The target is a PsbP C-terminal domain-containing protein from Candidatus Marsarchaeota group 1.

Target sequence: MSFYPYAAYNISTVYPSDWRVELNPKSDKFEGDVVFHSPKGDKIYISWGKLEKAKERFEDLEEHTKVSIERLRKTRDVVNMNVLDKRDGSIYGHRAILSQIEISTAIPTFSLFGSKRTDKRLVLSAHFYCEQSERYVVLYSLSRESEENIEPLFREVAQNLKCH

Starting binder: MTNAEKVARLSPKSKRIYYESRRLKTVEEIFELAEKHDLPSLVDPKGRIMVYFEGKWVFIRKI

Co-folded model of the target and the binder:
Amino acid sequence: MSFYPYAAYNISTVYPSDWRVELNPKSDKFEGDVVFHSPKGDKIYISWGKLEKAKERFEDLEEHTKVSIERLRKTRDVVNMNVLDKRDGSIYGHRAILSQIEISTAIPTFSLFGSKRTDKRLVLSAHFYCEQSERYVVLYSLSRESEENIEPLFREVAQNLKCH
Amino acid sequence: MTNAEKVARLSPKSKRIYYESRRLKTVEEIFELAEKHDLPSLVDPKGRIMVYFEGKWVFIRKI
């Protein structure tokens, strides 16, 4: 698997060479996001915002991460969420909280047999603060559990992520 | 729209940056110039070094 470089607003990393980049035209150096799209519909997101806003809302990175994860439970169609792993790590020398979350979403069906289908998705995330650029940064991926292992791709993006 | 047409429609400032980037040889040099001017940059799946000028991905050179 080849990776190509991406850079904007002093956020840089690599992305898989067969993925597509989607910019948010409203982004600037203080807040924004980018999405990398696989051919099969998997996604890796990077988002950033003002660190002062995060510190106004959350006591620390742990609470910021906890609230962010709990918001996944409120996402439309989510019927179940399991936090499979949560640990400390590092991104570009910044302390990060790395999380692995399984979510189940309901699939609309017309089944007369009463059966319900759910689609299991894997979320990998890294939350960290960058004091140098005065930003919080969230890197996360969304993938279907049944089709591919996104973890090596997520790890490569995380290992190359620079925020200043 | 062709790359030449995209370049022709750029503001004078963006045109100067574009032509400066054309004189550079490496991804690192082109990205450094783009970052100096707050322009997103990437290498696309076809191996093309691209810089985002005025809402459009503009081709600079192939790796």
């Amino acid at each position: 698997m080849s990776f190509y470089p991406y850079a904007a607003y002093n956020i840089s990393t690599v992305y898989p060479s067969d993925w597509r980049v989607e910019l948010n035209p409203k982004s600037d150096k203080f807040e924004g996001d980018v999405v990398f799209h696989s051919p099969k519909g998997d996604k890796i997101y990077i988002s950033w915002g003002k660190l002062e806003k995060a510190k106004e809302r959350f006591e620390d990175l742990e609470e910021h991460t906890k609230v962010s994860i709990e918001r996944l439970r409120k996402t439309r169609d989510v019927v179940n969420m399991n936090v499979l792993d949560k640990r400390d790590g590092s991104i570009y020398g910044h302390r990060a909280i790395l999380s692995q979350i399984e979510i189940s979403t309901a699939i609309p069906t017309f089944s007369l047999f009463g059966s319900k289908r759910t689609d299991k998705r894997l979320v990998l995330s890294a939350h960290f603060y960058c004091e140098q650029s005065e930003r919080y940064v969230v890197l996360y991926s969304l993938s279907r559990e049944s089709e591919e292992n996104i973890e090596p791709l997520f790890r490569e993006v995380a290992q190359n992520l620079k925020c200043h | 729209m062709t790359n030449a047409e995209k370049v022709a429609r750029l503001s004078p400032k963006s045109k100067r940056i574009y032509y400066e980037s054309r004189r550079l040889k490496t991804v690192e040099e082109i990205f450094e110039l783009a970052e100096k001017h707050d322009l997103p940059s990437l290498v696309d799946p076809k191996g093309r070094i691209m810089v985002y000028f005025e809402g459009k991905w503009v081709f600079i050179r192939k790796i």

Every structure and outcome here comes from computer prediction, not from an experiment.

Problem: What does Glu35→Asp + Pro40→Glu + Val43→Ile + Pro45→Lys do to the starting binder?

Solution: The variant scores far below its parent sequence, the best design so far, and has no reliable pose. In the parent, binder Pro40 rests against target Ala8 and Leu23, and Pro45 against target Ser17. Replacing both with flexible, charged residues may loosen the loops flanking the binder's first strand, though no substitution is tested alone.

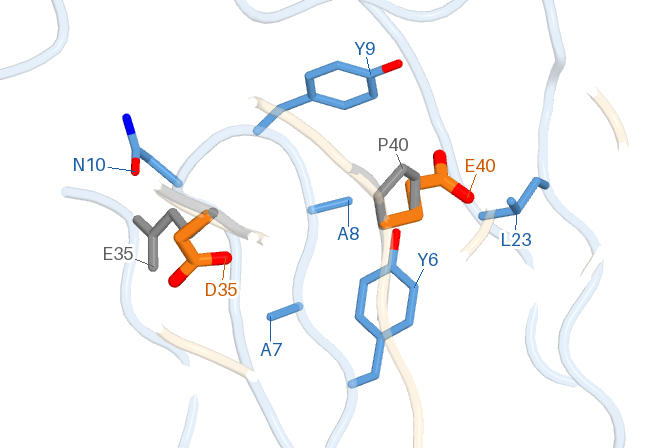
Glu35→Asp + Pro40→Glu overlaid on the parent's pose near target Ala8, Asn10 and Leu23, with old side chains gray, new ones orange and target residues blue. Here and below, any dashes link polar atoms that lie close in one sampled model; the discussion ignores those that don't recur across predictions.

Problem: How does Phe31→Tyr + Ser41→Gly + Leu42→Asp + Val43→Ala fare?

Solution: It is a much poorer predicted binder, with no dependable placement. Binder Leu42 normally lies against target Tyr6 and Val21, a nonpolar site ill suited to aspartate. Gly41 may also slacken the strand, whose backbone hydrogen-bonds to target Ala7.

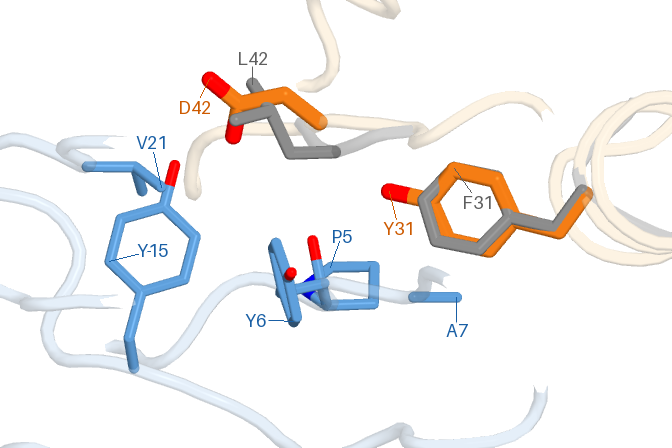
Leu42→Asp + Phe31→Tyr overlaid on the parent's pose, with target Pro5, Tyr6 and Val21.

Problem: What follows from Ser41→Tyr + Leu42→Ile + Val43→Tyr + Tyr52→Gly?

Solution: The modelled interaction gets much weaker and the pose uncertain. Binder Ser41 and Val43 pair, backbone to backbone, with target Ala7 and Pro5. Two tyrosines could crowd this pairing, while Gly52 removes the ring that meets target Leu23.

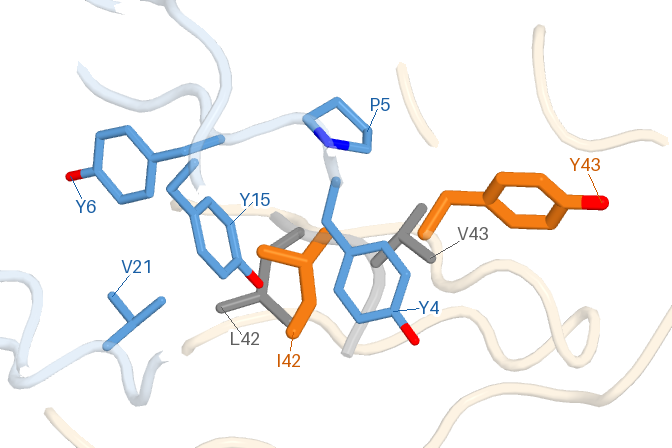
Leu42→Ile + Val43→Tyr beside target Tyr4, Pro5, Tyr6 and Val21.

Problem: How does Pro40→Leu + Ser41→Leu + Val43→Leu + Gly47→Trp compare?

Solution: It ranks far worse, and no clear complex emerges. The parent's Val43 nestles against target Tyr4 and Pro5, and Gly47 just grazes that tyrosine. Leucine favors strands less than valine does, and tryptophan may not fit, but either explanation is an inference.

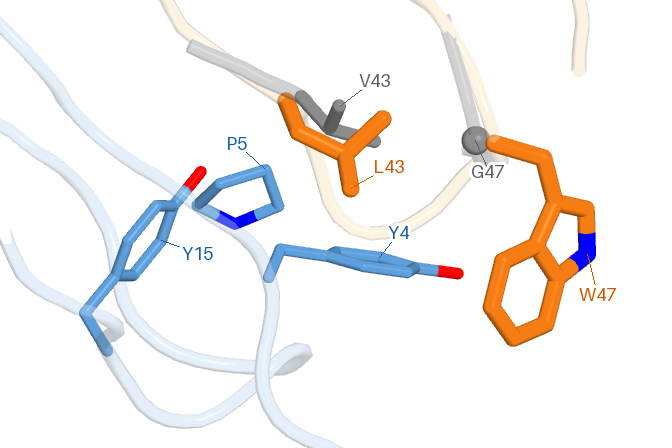
Val43→Leu + Gly47→Trp overlaid on the parent's pose, near target Tyr4, Pro5 and Tyr15.

Problem: What is the effect of Phe31→Glu + Pro45→Leu + Gly47→Arg + Trp57→Leu?

Solution: The variant scores far below the parent and cannot be placed reliably. Binder Phe31, on the third helix, covers target Pro5, Tyr6 and Ala7, while Trp57 meets target Leu23. Losing both aromatic rings, one to a charge, plausibly strips away useful nonpolar contact.

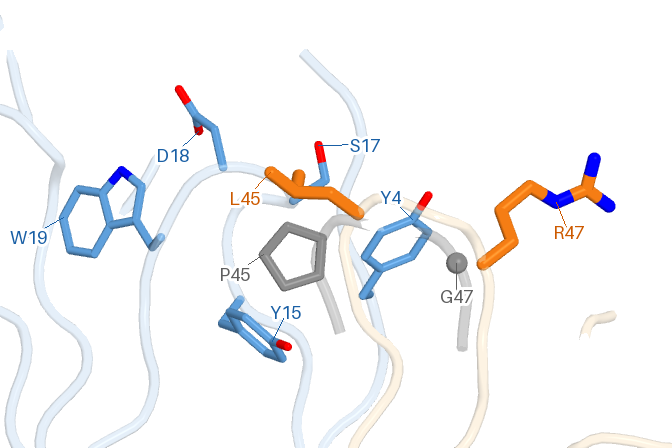
Pro45→Leu + Gly47→Arg overlaid on the parent's pose, near target Tyr4, Tyr15 and Ser17.

Problem: What does Glu35→Leu do on its own?

Solution: This is a far poorer predicted binder, without a trustworthy pose. Binder Glu35 sits on the third helix against target Asn10. A greasy side chain may suit that polar neighbor badly, though so small a contact hardly explains the size of the drop.

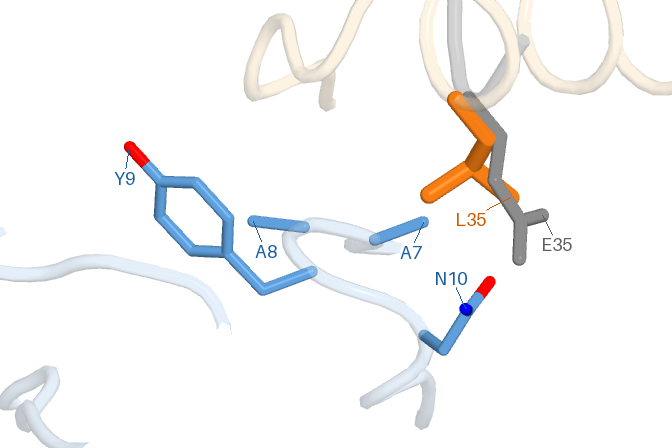
Glu35→Leu near target Ala8, Tyr9 and Asn10.

Problem: Where does Ser41→Leu + Val43→Ile + Gly47→Trp + Ile63→Leu rank?

Solution: It ranks far below the parent, and its placement is unresolved. Binder Val43, Gly47 and Ile63 all border target Tyr4, so this set reshapes much of that ring's surroundings. Leu41 and Trp47 also appeared together in an earlier poor variant, which casts suspicion on their bulk without proving it responsible.

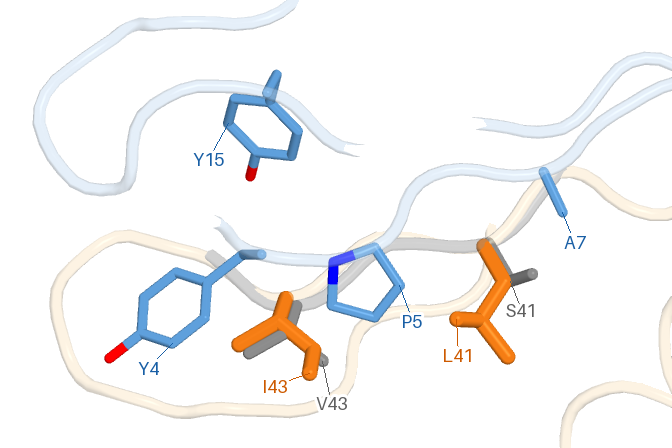
Val43→Ile + Ser41→Leu overlaid on the parent's pose, with target Tyr4, Pro5 and Ala7.

Problem: What happens with Leu39→Glu + Val43→Thr + Asp44→Ser + Pro45→Asp?

Solution: The modelled interaction weakens sharply, leaving no convincing pose. Binder Leu39 and Asp44 make only glancing contacts in the parent. Threonine keeps Val43's shape but brings a hydroxyl to its site by target Tyr4 and Pro5, and the added polarity along this stretch may be costly to bury.

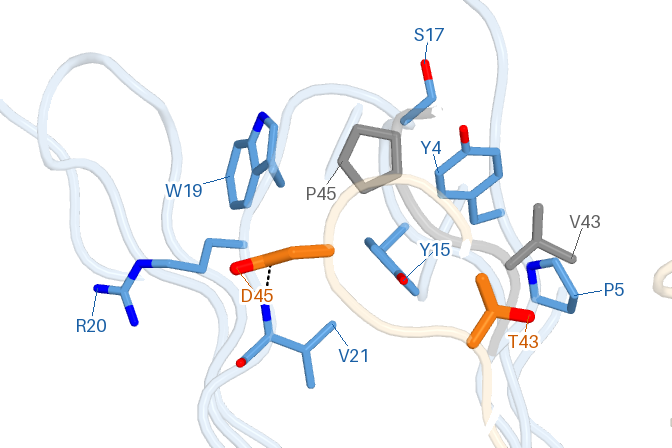
Val43→Thr + Pro45→Asp near target Tyr4, Pro5, Tyr15 and Ser17.

Problem: How does the single substitution Glu35→His perform?

Solution: It scores far below the parent, with the binder's position in doubt. Histidine, like leucine, is a poor replacement beside target Asn10. Since histidine is polar, greasiness cannot explain both results, and bulk near the helix backbone may matter more.

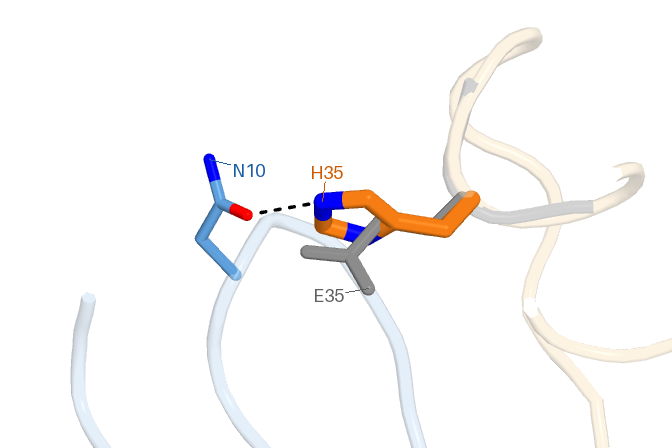
Glu35→His beside target Asn10.

Problem: What comes of Lys13→Glu + Val27→Gln + Val43→Glu + Glu54→Asp?

Solution: The variant is a much poorer predicted binder and finds no reliable pose. Binder Lys13 and Glu54 have no lasting target contact, and Val27 only brushes target Pro5. The likeliest cause is Glu43, which puts a charge where valine meets the rings of target Tyr4 and Pro5.

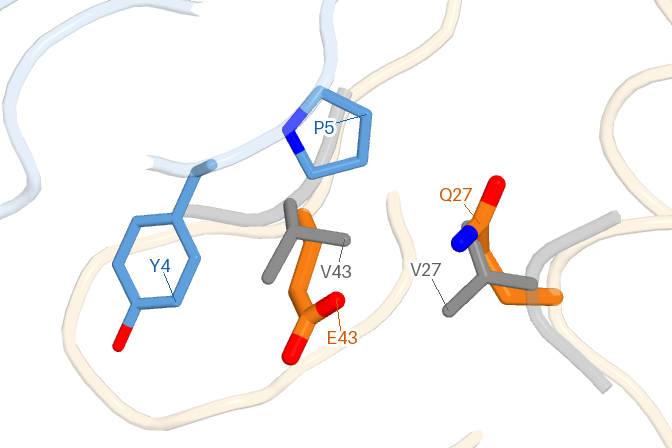
Val43→Glu + Val27→Gln near target Tyr4 and Pro5.

Problem: What does Glu35→Gly change?

Solution: The modelled interaction gets stronger. Position 35 gives up its contact with target Asn10, while binder Asp38 gains one with target Tyr9. Removing the side chain may let the neighboring loop settle against the target. This variant becomes the parent sequence.

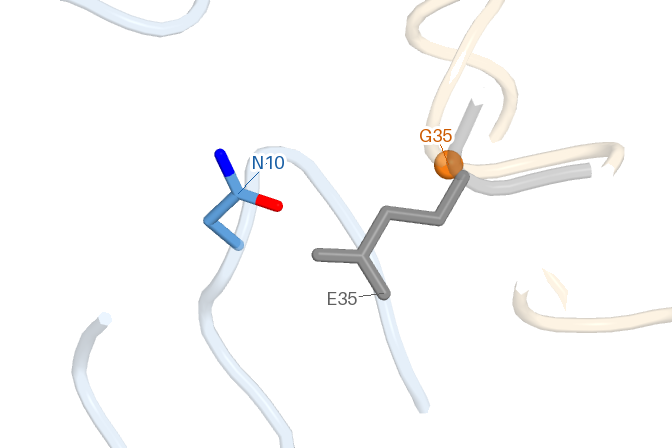
Glu35→Gly beside target Asn10.

Problem: How does Leu42→Met + Asp44→Asn compare with this parent?

Solution: It ranks better, and both substitutions are carried forward. Binder Met42 keeps leucine's contacts with target Tyr6 and Val21, Asn44 still only skims target Tyr4 and Tyr15, and Ile63 regains its original contact with target Tyr4. Methionine's flexibility or the loss of a charge could help, but the two cannot be separated.

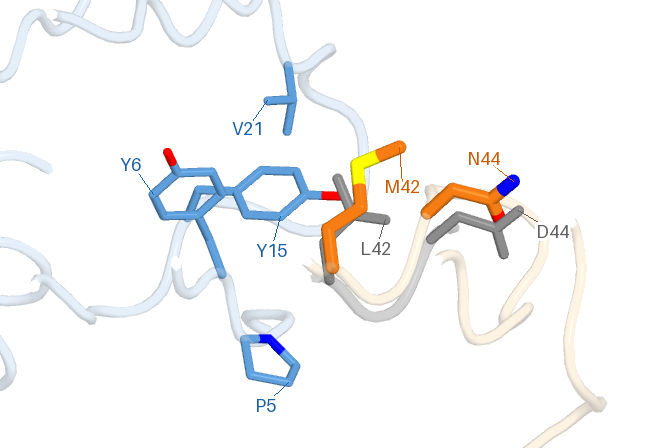
Leu42→Met + Asp44→Asn with target Tyr6, Tyr15 and Val21.

Problem: What happens when Gly35→Glu restores the original residue?

Solution: The variant scores below the parent, so Gly35 stays. The glutamate makes only faint contact with target Asn10. Glycine is thus preferred in two sequence backgrounds, suggesting that free space here is worth more than the contact.

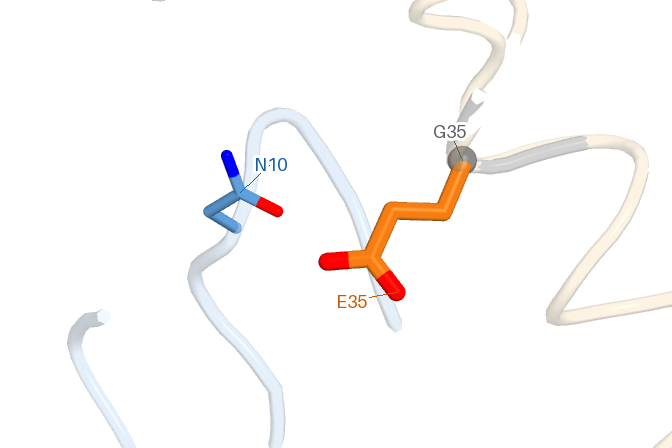
Gly35→Glu beside target Asn10.

Problem: What does Phe31→Tyr do by itself?

Solution: The modelled interaction gets much weaker. Binder Tyr31 still covers target Pro5, Tyr6 and Ala7, and adds a hydrogen bond to Pro5's backbone. However, binder Val43 loses its own backbone bond to that proline, and Met42 loses contact with target Tyr6. The hydroxyl appears to compete with the strand pairing, so an extra hydrogen bond can be a net loss.

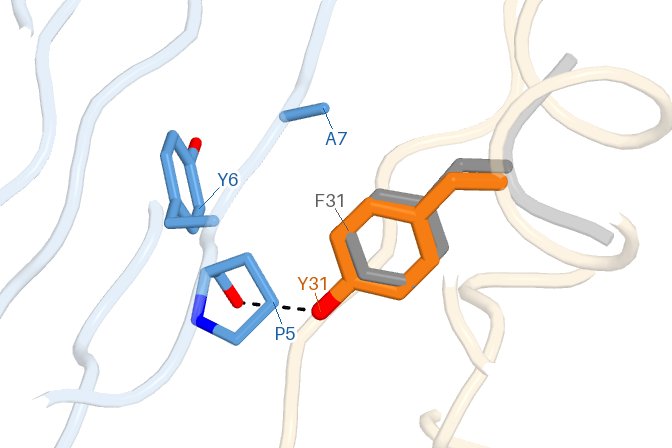
Phe31→Tyr against target Pro5, Tyr6 and Ala7.

Problem: How does Val43→Met + Asn44→Leu + Pro45→Tyr + Gly47→Phe turn out?

Solution: It ranks far worse and has no well-defined pose. All four binder positions lie near target Tyr4, although only Val43 makes close contact. Larger side chains may overfill the area and disturb the backbone bonds from position 43 to target Pro5 and Tyr15.

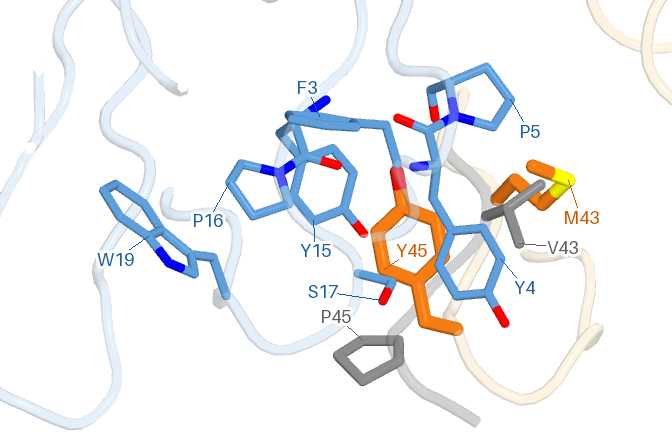
Val43→Met + Pro45→Tyr overlaid on the parent's pose, near target Tyr4, Pro5, Tyr15 and Trp19.

Problem: What is the result of Phe31→Tyr + Pro40→Tyr + Val43→Ile + Tyr52→Leu?

Solution: This is a far poorer predicted binder, with no settled placement. It includes Tyr31, already damaging alone. It also replaces binder Pro40 and Tyr52, which both touch target Leu23, but their share of the loss is unknown.

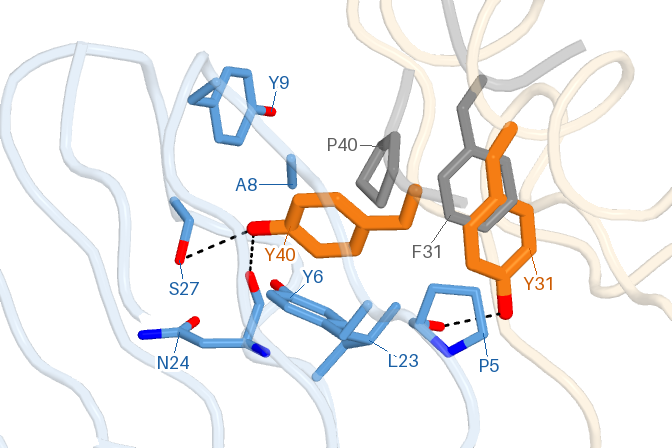
Pro40→Tyr + Phe31→Tyr near target Pro5, Tyr6, Ala8 and Leu23.

Problem: How does the pair Asn44→Leu + Tyr52→Trp fare?

Solution: It scores far below the parent, and the complex becomes uncertain. Tryptophan may be too wide for binder Tyr52's place against target Leu23. Alternatively, Leu44 may disturb the end of the first strand, where asparagine lightly touches target Tyr4 and Tyr15.

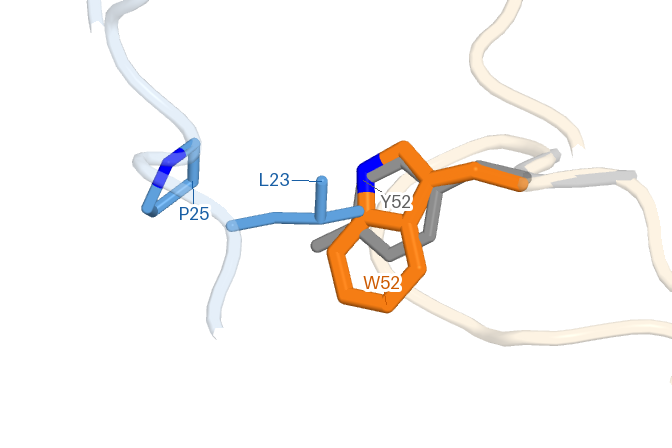
Tyr52→Trp beside target Leu23 and Pro25.

Problem: What does Ser14→His + Val43→Ile + Gly47→Ala + Tyr52→Phe do?

Solution: The variant is a better predicted binder and becomes the parent sequence. Binder Phe52 keeps the contact with target Leu23 and adds target Pro25, a nonpolar pair that suits a ring without a hydroxyl. Ile43 preserves valine's contacts and backbone bonds, so isoleucine is tolerated despite appearing in earlier poor variants. Ala47 still grazes target Tyr4, and His14 has no lasting target contact. No one substitution can be credited.

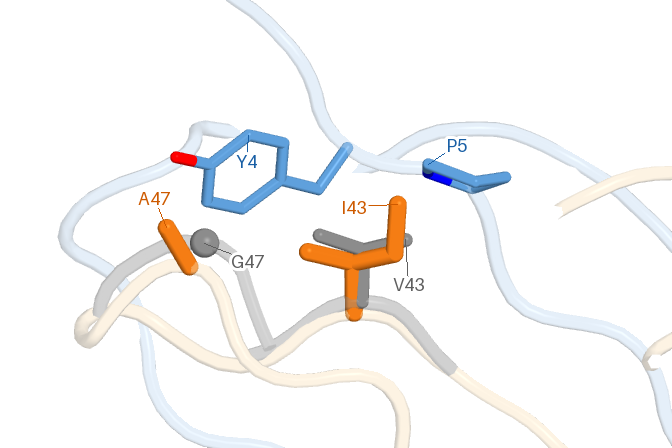
Val43→Ile + Gly47→Ala near target Tyr4 and Pro5.

Problem: Where does Phe31→Leu + Met42→Glu + Phe52→Trp + Gly55→Lys stand?

Solution: It ranks far worse, with no credible pose. Binder Glu42 brings a charge to target Tyr6 and Val21, Leu31 removes the ring over target Pro5, and Trp52 and Lys55 add bulk near target Pro25. Any of these could contribute.

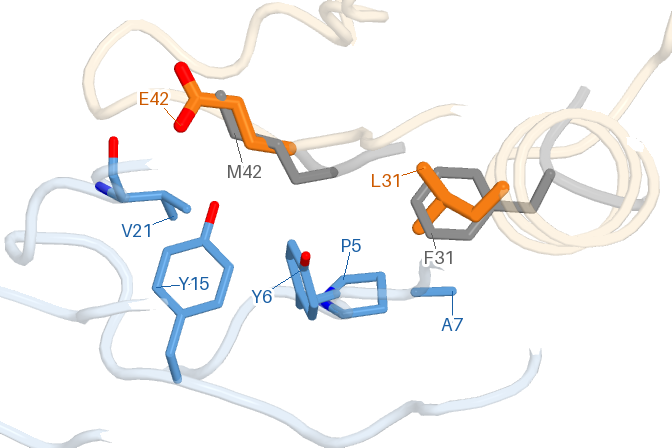
Met42→Glu + Phe31→Leu near target Pro5, Tyr6 and Val21.

The best design overall carries Ser14→His + Glu35→Gly + Leu42→Met + Val43→Ile + Asp44→Asn + Gly47→Ala + Tyr52→Phe. It scores far above the starting binder, and its interface is predicted with confidence.

Final binder: MTNAEKVARLSPKHKRIYYESRRLKTVEEIFELAGKHDLPSMINPKARIMVFFEGKWVFIRKI

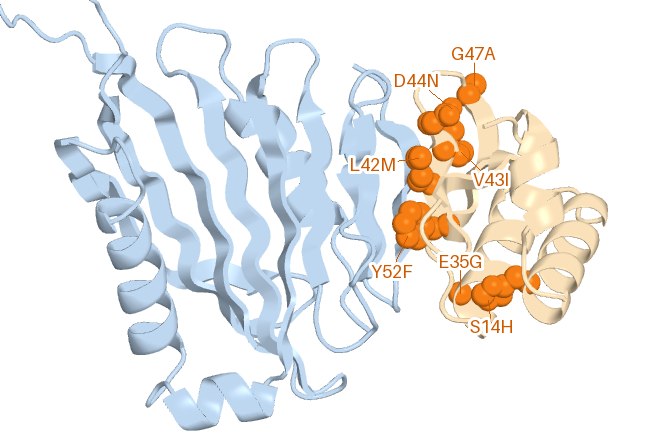
The whole final complex, with the target pale blue, the binder pale orange and side chains that differ from the start as orange spheres.

The predictions favor a binder that pairs its strand with the target's, through backbone hydrogen bonds from position 41 to target Ala7 and from position 43 to target Pro5 and Tyr15. That strand does best with a small serine at 41, a nonpolar methionine or leucine at 42 against target Tyr6 and Val21, and isoleucine or valine at 43 against target Tyr4 and Pro5.

Around the strand, the favored binder has Phe31 over target Pro5, Tyr6 and Ala7, and Ile63 against target Tyr4. Pro40, Phe52 and Trp57 gather on target Leu23, and Pro45 meets target Asp18. Glycine is preferred at 35, with nearby Asp38 reaching target Tyr9.

The clearest things to avoid are tyrosine at 31 and leucine or histidine at 35, each tested alone. Charges at 42 or 43, bulky residues at 41 or 47, leucine at 44 and tryptophan at 52 also accompany much weaker predicted binding, though only in combination with other substitutions.